Nanobody design against a Pseudoramibacter DUF2513 protein

The target is a DUF2513 domain-containing protein from Pseudoramibacter, or possibly one domain of it.

Target sequence: MKLNNDCVRDILLCIEGLSFGQTLEIPDLLNAYPQYSEDELTYTCLKLSEANLIECQIYTYINMSVPGISRIMDLTSEGHQFINKIRDKTVWAKIKSKLPEAVINSIPALIQAINSLAMK

Starting nanobody: QVQLQESGGGLVQAGGSLRLSCAASGSKVGVSTLGWYRQAPGKQRELLASIAGGGSTNYADSVKDRFTISRDNAKNTVYLQINSLKPEDTAVYYCNSRYKYSDDEEEEYWGQGTQVTVSS

Here is the predicted structure of the unmutated complex.
Amino acid sequence: MKLNNDCVRDILLCIEGLSFGQTLEIPDLLNAYPQYSEDELTYTCLKLSEANLIECQIYTYINMSVPGISRIMDLTSEGHQFINKIRDKTVWAKIKSKLPEAVINSIPALIQAINSLAMK
Amino acid sequence: QVQLQESGGGLVQAGGSLRLSCAASGSKVGVSTLGWYRQAPGKQRELLASIAGGGSTNYADSVKDRFTISRDNAKNTVYLQINSLKPEDTAVYYCNSRYKYSDDEEEEYWGQGTQVTVSS
């Protein structure tokens, strides 16, 4: 599945908007952003967790082909730093117009590309 | 359990405006997709506008330039501003709430409706 950078940003913004002690489940994201499928939201959350931008509980049963997410809890410190660079919609639109297509499949590569663009 | 209470309907002259309100209460209403439908006598109920939990909106082409949907999540209330009213807009206006548990499973709730009557 290809990474959707708008889905990345939307999930991060949704988690940032939580009050302390509140959590999300995948259905909450599905209803907040109905343009994304359950699979795309789950995939994106797994990649964000793998890149250490969010904290979530992941579960696996013997018969599962991919991990599930039981709960999405918070942004990490890295997650907060990342969302600060892309929160503004006008800034985000400019960043997207300059991203190489080869970057869109990796959260670490996306972070590096955004950091390079922000320094210019 | 979700409860939806419409208000703001009534009699109005052609060219006038009304603001319909729908107070929502119950589980998950803060992230649910809220919408407005209408049904004229002898016609099918039609979607006018919807607003997702994340704020994205959708409008029927027939009302796109005259109607505006908005929500206030602090009050769990969805609004429909209806401008430049025509006699053809005479109908019962219904509030709707939808919550998806997955791509294939959702719950739907309806309000009792509020009458809008447009005189020439």

The starting nanobody sits on target residues P27, D28, N31, A32 and E38, in helices, and P34, in a loop. Numbering runs sequentially along each chain rather than by an antibody scheme. Every structure and effect on binding here comes from computation, with no experiment behind it. Each trial changes the best nanobody so far, called the parent.

1. Binder A52, in CDR2, rests against target P34. Is A to I at position 52 predicted to enhance affinity, reduce it or be neutral? Neutral. Isoleucine meets the same proline, and its extra carbons find no new partner.

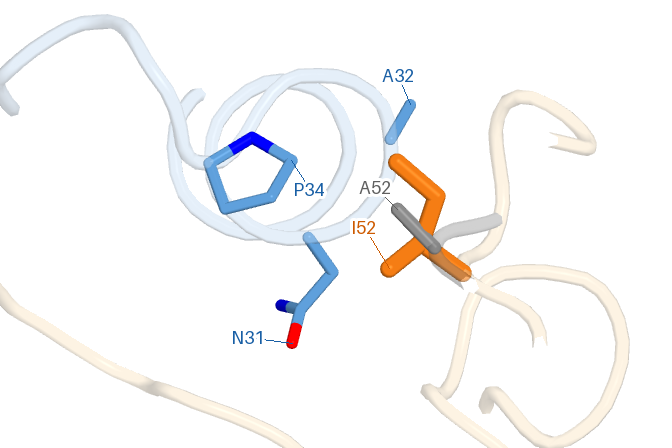
A to I at position 52 beside target N31, A32 and P34, with the old side chain gray, the new one orange and target residues blue. The close-ups each come from a single predicted structure, whose polar contacts are dashed; the text counts only contacts that most of the models share.

2. Binder D104, in CDR3, has no lasting contact with the target. Does D to S at position 104 leave predicted binding unchanged? Yes, essentially. Serine also stays clear, and binder K100 loses its packing on target L30 at no evident cost.

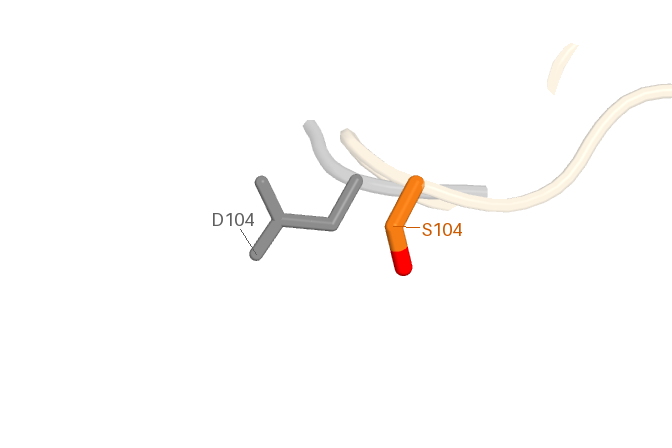
D to S at position 104, with no target residue near enough to draw.

3. Binder K28, in CDR1, forms a salt bridge with target D28. What does K to I at position 28 do to predicted affinity? It lowers it. The variant cannot be placed reliably on the target, probably because isoleucine offers no positive charge to pair with the aspartate.

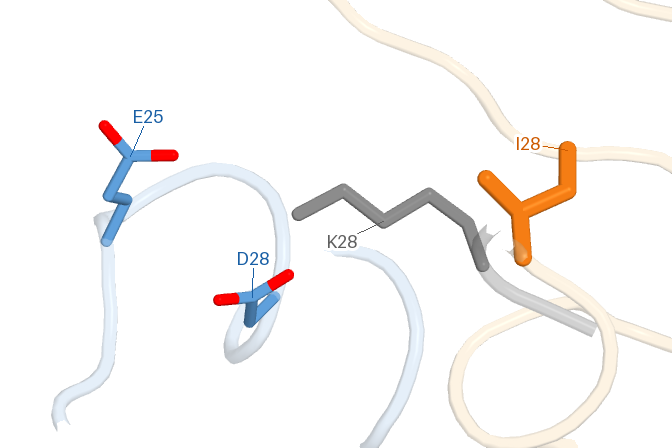
K to I at position 28, laid onto the parent's pose, with target E25 and D28.

4. Binder G53, in CDR2, grazes target N31 and A32, while binder D103 packs against target E38 and hydrogen-bonds to its backbone despite their like charges. How should G to I at position 53 with D to E at position 103 rank against the parent in predicted binding? Level with it. I53 packs on target A32, and E103 keeps the old interactions without the close approach of charges, but binder K100 leaves target L30.

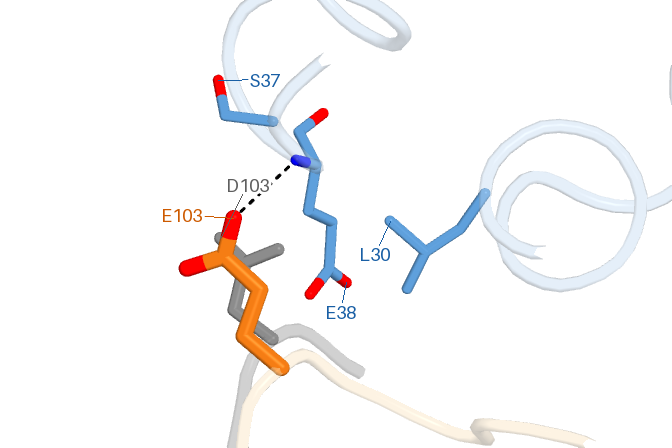
D to E at position 103, with target L30, S37 and E38.

5. Binder G53 still only brushes target N31 and A32. Is G to D at position 53 expected to be affinity-enhancing, affinity-reducing or neutral? Affinity-reducing, with no dependable binding geometry. Since isoleucine fits in trial 4, the likely problem is charge rather than size, with target D28 nearby.

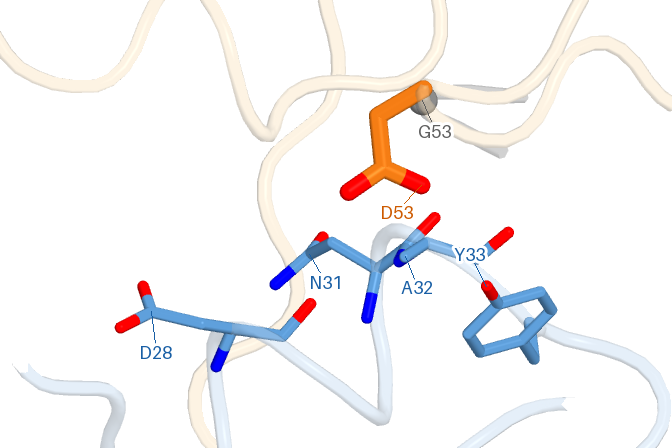
G to D at position 53, laid onto the parent's pose, with target D28, N31, A32 and Y33.

6. Binder Y99, in CDR3, lies against target P27 and N31 and hydrogen-bonds to target D28. Does Y to T at position 99 leave modelled binding unchanged? Yes, roughly. Threonine only skims target N31, and binder K100 loses target L30. There may be compensation, as binder V31 gains packing on target A32 and binder D103 eases away from the charge of target E38.

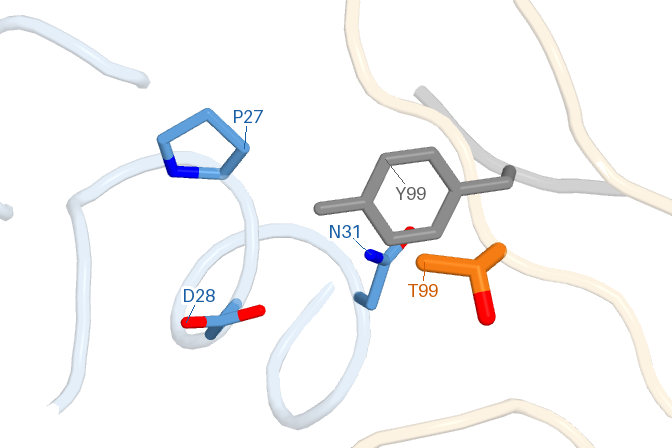
Y to T at position 99, with target P27, D28 and N31.

7. Binder G54, in CDR2, shares a backbone hydrogen bond with target A32. Binder K100, in CDR3, packs on target L30 and bonds through its backbone to target N31. What do G to Y at position 54 and K to M at position 100 do to computed affinity? They lower it and leave the pose uncertain. A ring might crowd the close backbone approach that glycine allows, but either change could be responsible.

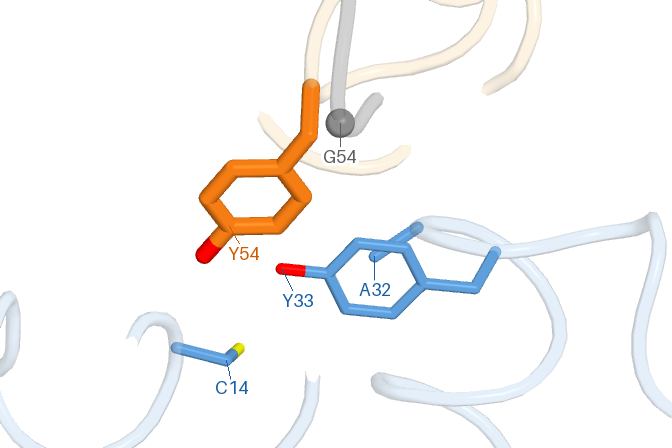
G to Y at position 54, with target C14, A32 and Y33.

8. Binder E105, in CDR3, makes no consistent target contact. Where should E to G at position 105 rank in predicted binding? Alongside the parent. Glycine makes none either, suggesting that this side chain contributes little.

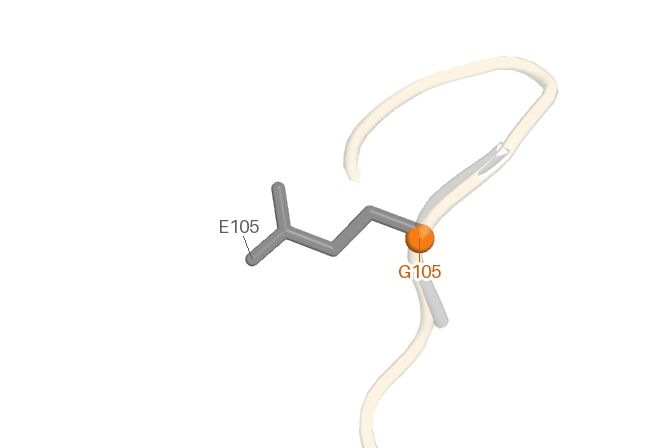
E to G at position 105, with no target residue within drawing range.

9. Binder S56, in CDR2, does not steadily touch the target. Does S to F at position 56 enhance predicted affinity, reduce it or do neither? It enhances it, and this variant becomes the parent. The ring only grazes target P34, so the benefit may be partly indirect. Binder V31 gains packing and a backbone hydrogen bond with target A32, and binder D103 moves from the charge of target E38, although binder K100 loses target L30.

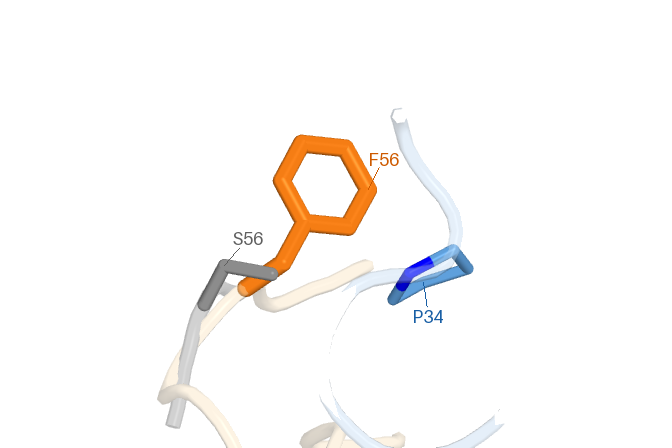
S to F at position 56, with target P34.

10. Binder A52 packs on target P34, and binder R98, in CDR3, brushes target N31. Do A to G at position 52 and R to H at position 98 leave predicted binding unchanged? Yes. Both new residues touch only lightly, and shifts elsewhere seem to cancel. Binder T33 and G53 gain hydrogen bonds to the target backbone and binder F56 reaches target Q35, while binder V31 loses packing on target A32 and binder K28 loses a salt bridge to target E25.

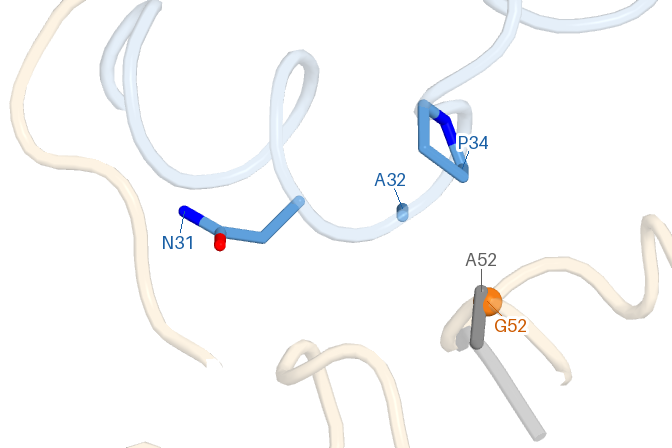
A to G at position 52, with target N31, A32 and P34.

11. In the parent, binder K28 pairs with target E25 and D28, and binder G54 keeps its backbone bond to target A32. What do K to N at position 28 and G to E at position 54 do to expected affinity? They lower it sharply, and no trustworthy pose emerges. Removing a positive charge and adding a negative one plausibly suits this acidic surface poorly, though the two effects cannot be separated.

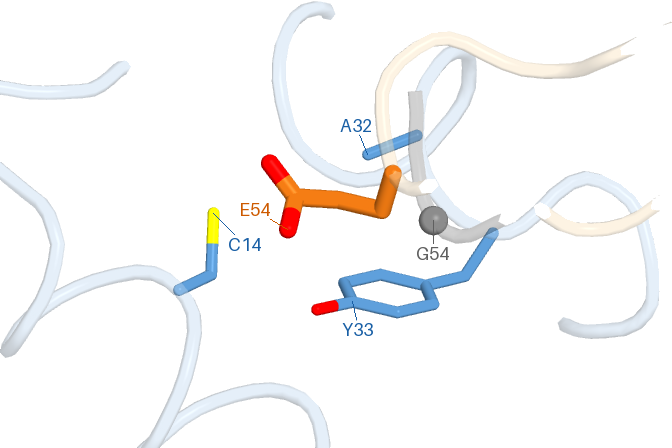
G to E at position 54, with target C14, A32 and Y33.

12. Binder Y99 now packs on target P27, D28 and N31, with hydrogen bonds to D28's side chain and backbone. How should Y to W at position 99 rank in modelled binding? Below the parent. Tryptophan keeps the packing but loses those bonds. Binder K100 and D103 gain contacts, while binder K28 loses target E25 and binder V31 loses its packing on target D28 and its bond to target A32. Threonine also lacks the tyrosine's bonds yet is tolerated in an earlier parent, so the larger ring may be disturbing CDR1.

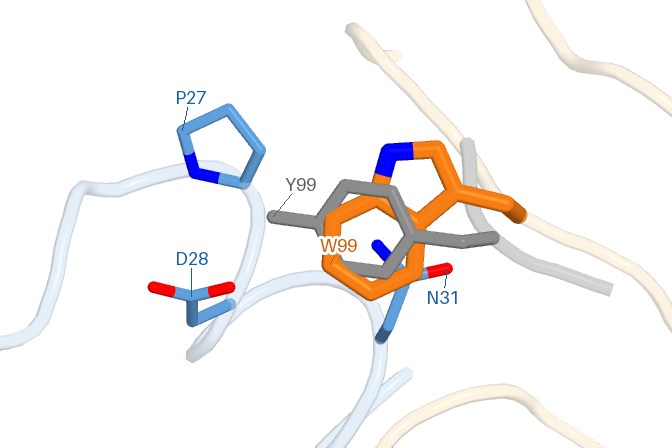
Y to W at position 99, with target P27, D28 and N31.

13. Binder V31, in CDR1, packs on target D28 and A32 and shares a backbone bond with A32. Is V to F at position 31 predicted to be enhancing, reducing or neutral for affinity? Strongly enhancing, and the change is carried forward. Phenylalanine keeps those contacts and extends to target C14 and L24, probably covering a nonpolar patch that valine is too short to reach.

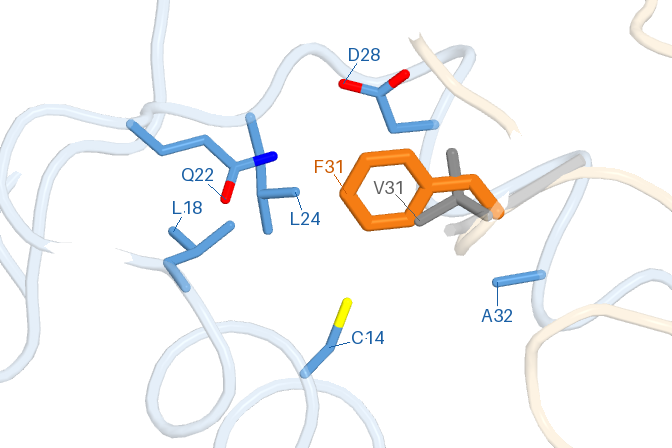
V to F at position 31, with target C14, L18, Q22, L24, D28 and A32.

14. Binder F31 lies against target C14, L24, D28 and A32. Does F to N at position 31 leave computed binding unchanged? No, it falls steeply, and the placement becomes unreliable. A small polar amide is presumably a poor substitute for a ring on this greasy patch.

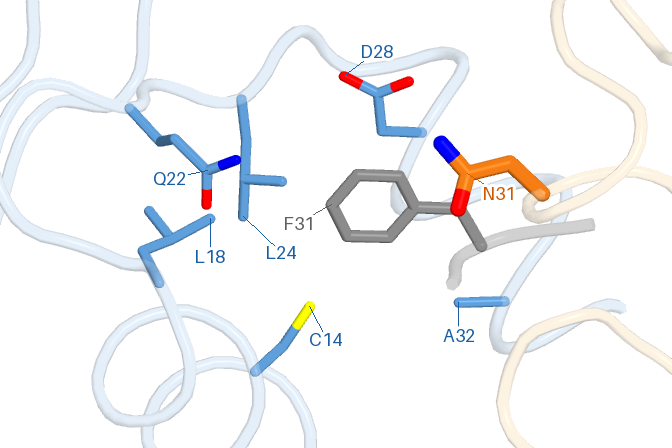
F to N at position 31, with target C14, L18, Q22, L24, D28 and A32.

15. Neither binder G30, in CDR1, nor binder S102, in CDR3, holds a target contact. What do G to F at position 30 and S to Y at position 102 do to predicted affinity? They raise it, and both enter the parent. F30 packs on target A32, while Y102 packs on target P27 and hydrogen-bonds to target E38. Binder F31 adds target L18 and binder A52 adds target A32. These gains apparently outweigh losing the K28 bridge to target E25 and the F31 backbone bond, but neither change can be credited alone.

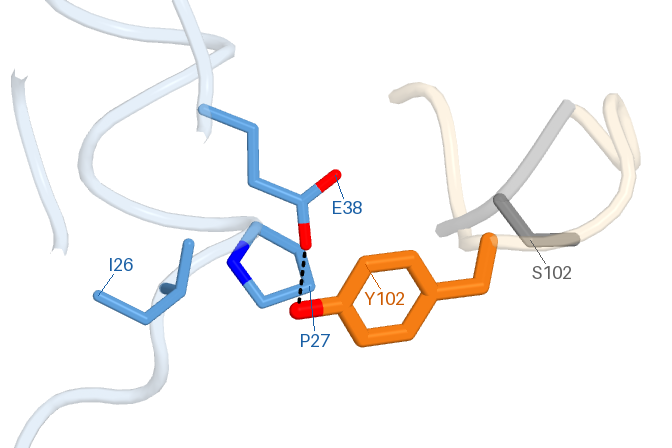
S to Y at position 102, with target I26, P27 and E38.

16. Binder S27, in CDR1, stays off the target. How should S to N at position 27 rank in expected binding? Level with the parent. Asparagine finds no partner either, and binder F31 slips off target L18 without apparent penalty.

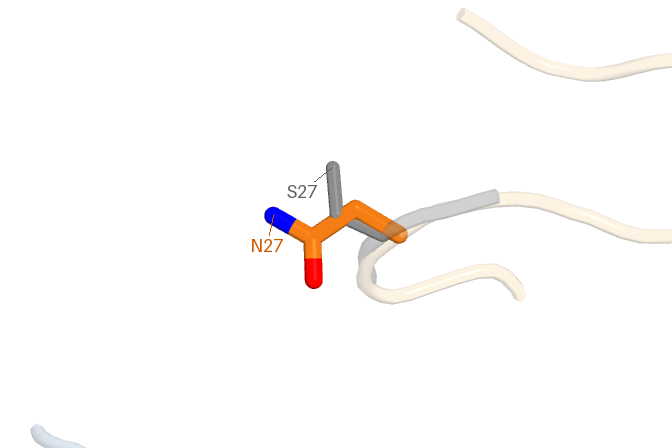
S to N at position 27, with no target residue close enough to show.

17. Binder R98 grazes target N31, to which binder K100 bonds through its backbone. Are R to E at position 98 and K to R at position 100 together predicted to enhance affinity, reduce it or be neutral? Neutral. Both contacts persist, while binder F31 again loses target L18. Position 98 seems peripheral, and a backbone bond need not depend on lysine.

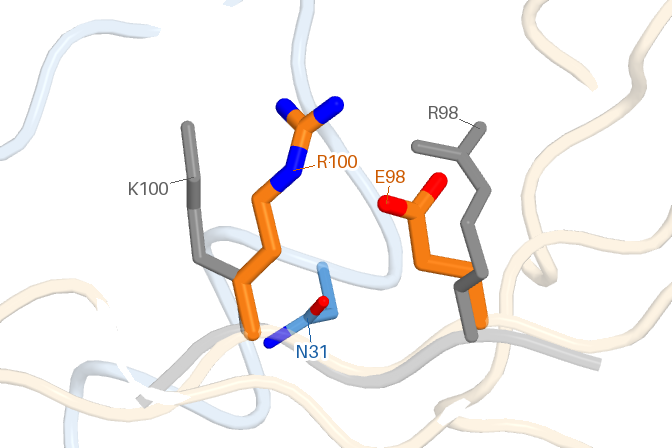
K to R at position 100 and R to E at position 98, with target N31.

The best design comes from trial 15 and carries F30, F31, F56 and Y102. Its predicted binding is far better than the starting nanobody's, and its interface is modelled with confidence.

Final sequence: QVQLQESGGGLVQAGGSLRLSCAASGSKVFFSTLGWYRQAPGKQRELLASIAGGGFTNYADSVKDRFTISRDNAKNTVYLQINSLKPEDTAVYYCNSRYKYYDDEEEEYWGQGTQVTVSS

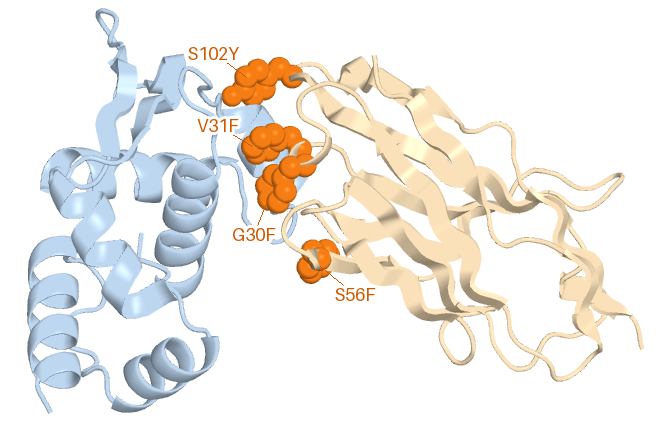
The final complex, with the target pale blue, the binder pale orange and side chains that differ from the start as orange spheres.

The predictions favor aromatic packing supported by a few polar anchors. Above all, binder position 31 wants a large nonpolar ring against target C14, L18, L24, D28 and A32. Phenylalanine at 56 suits target P34 and Q35, and F30 and Y102 help as a pair, reaching target A32, P27 and E38. Lysine is favored at binder position 28, opposite target D28. Tyrosine at 99 fits target P27, D28 and N31, although threonine is tolerated in the starting design. Binder G54 and K100 supply backbone bonds to target A32 and N31, and keeping that glycine is prudent, though it is never changed alone.

The predictions argue against asparagine at binder position 31, loss of the charge at 28, aspartate at 53 and tryptophan at 99. The changes tried at 27, 52, 98 and 103 to 105 make little difference.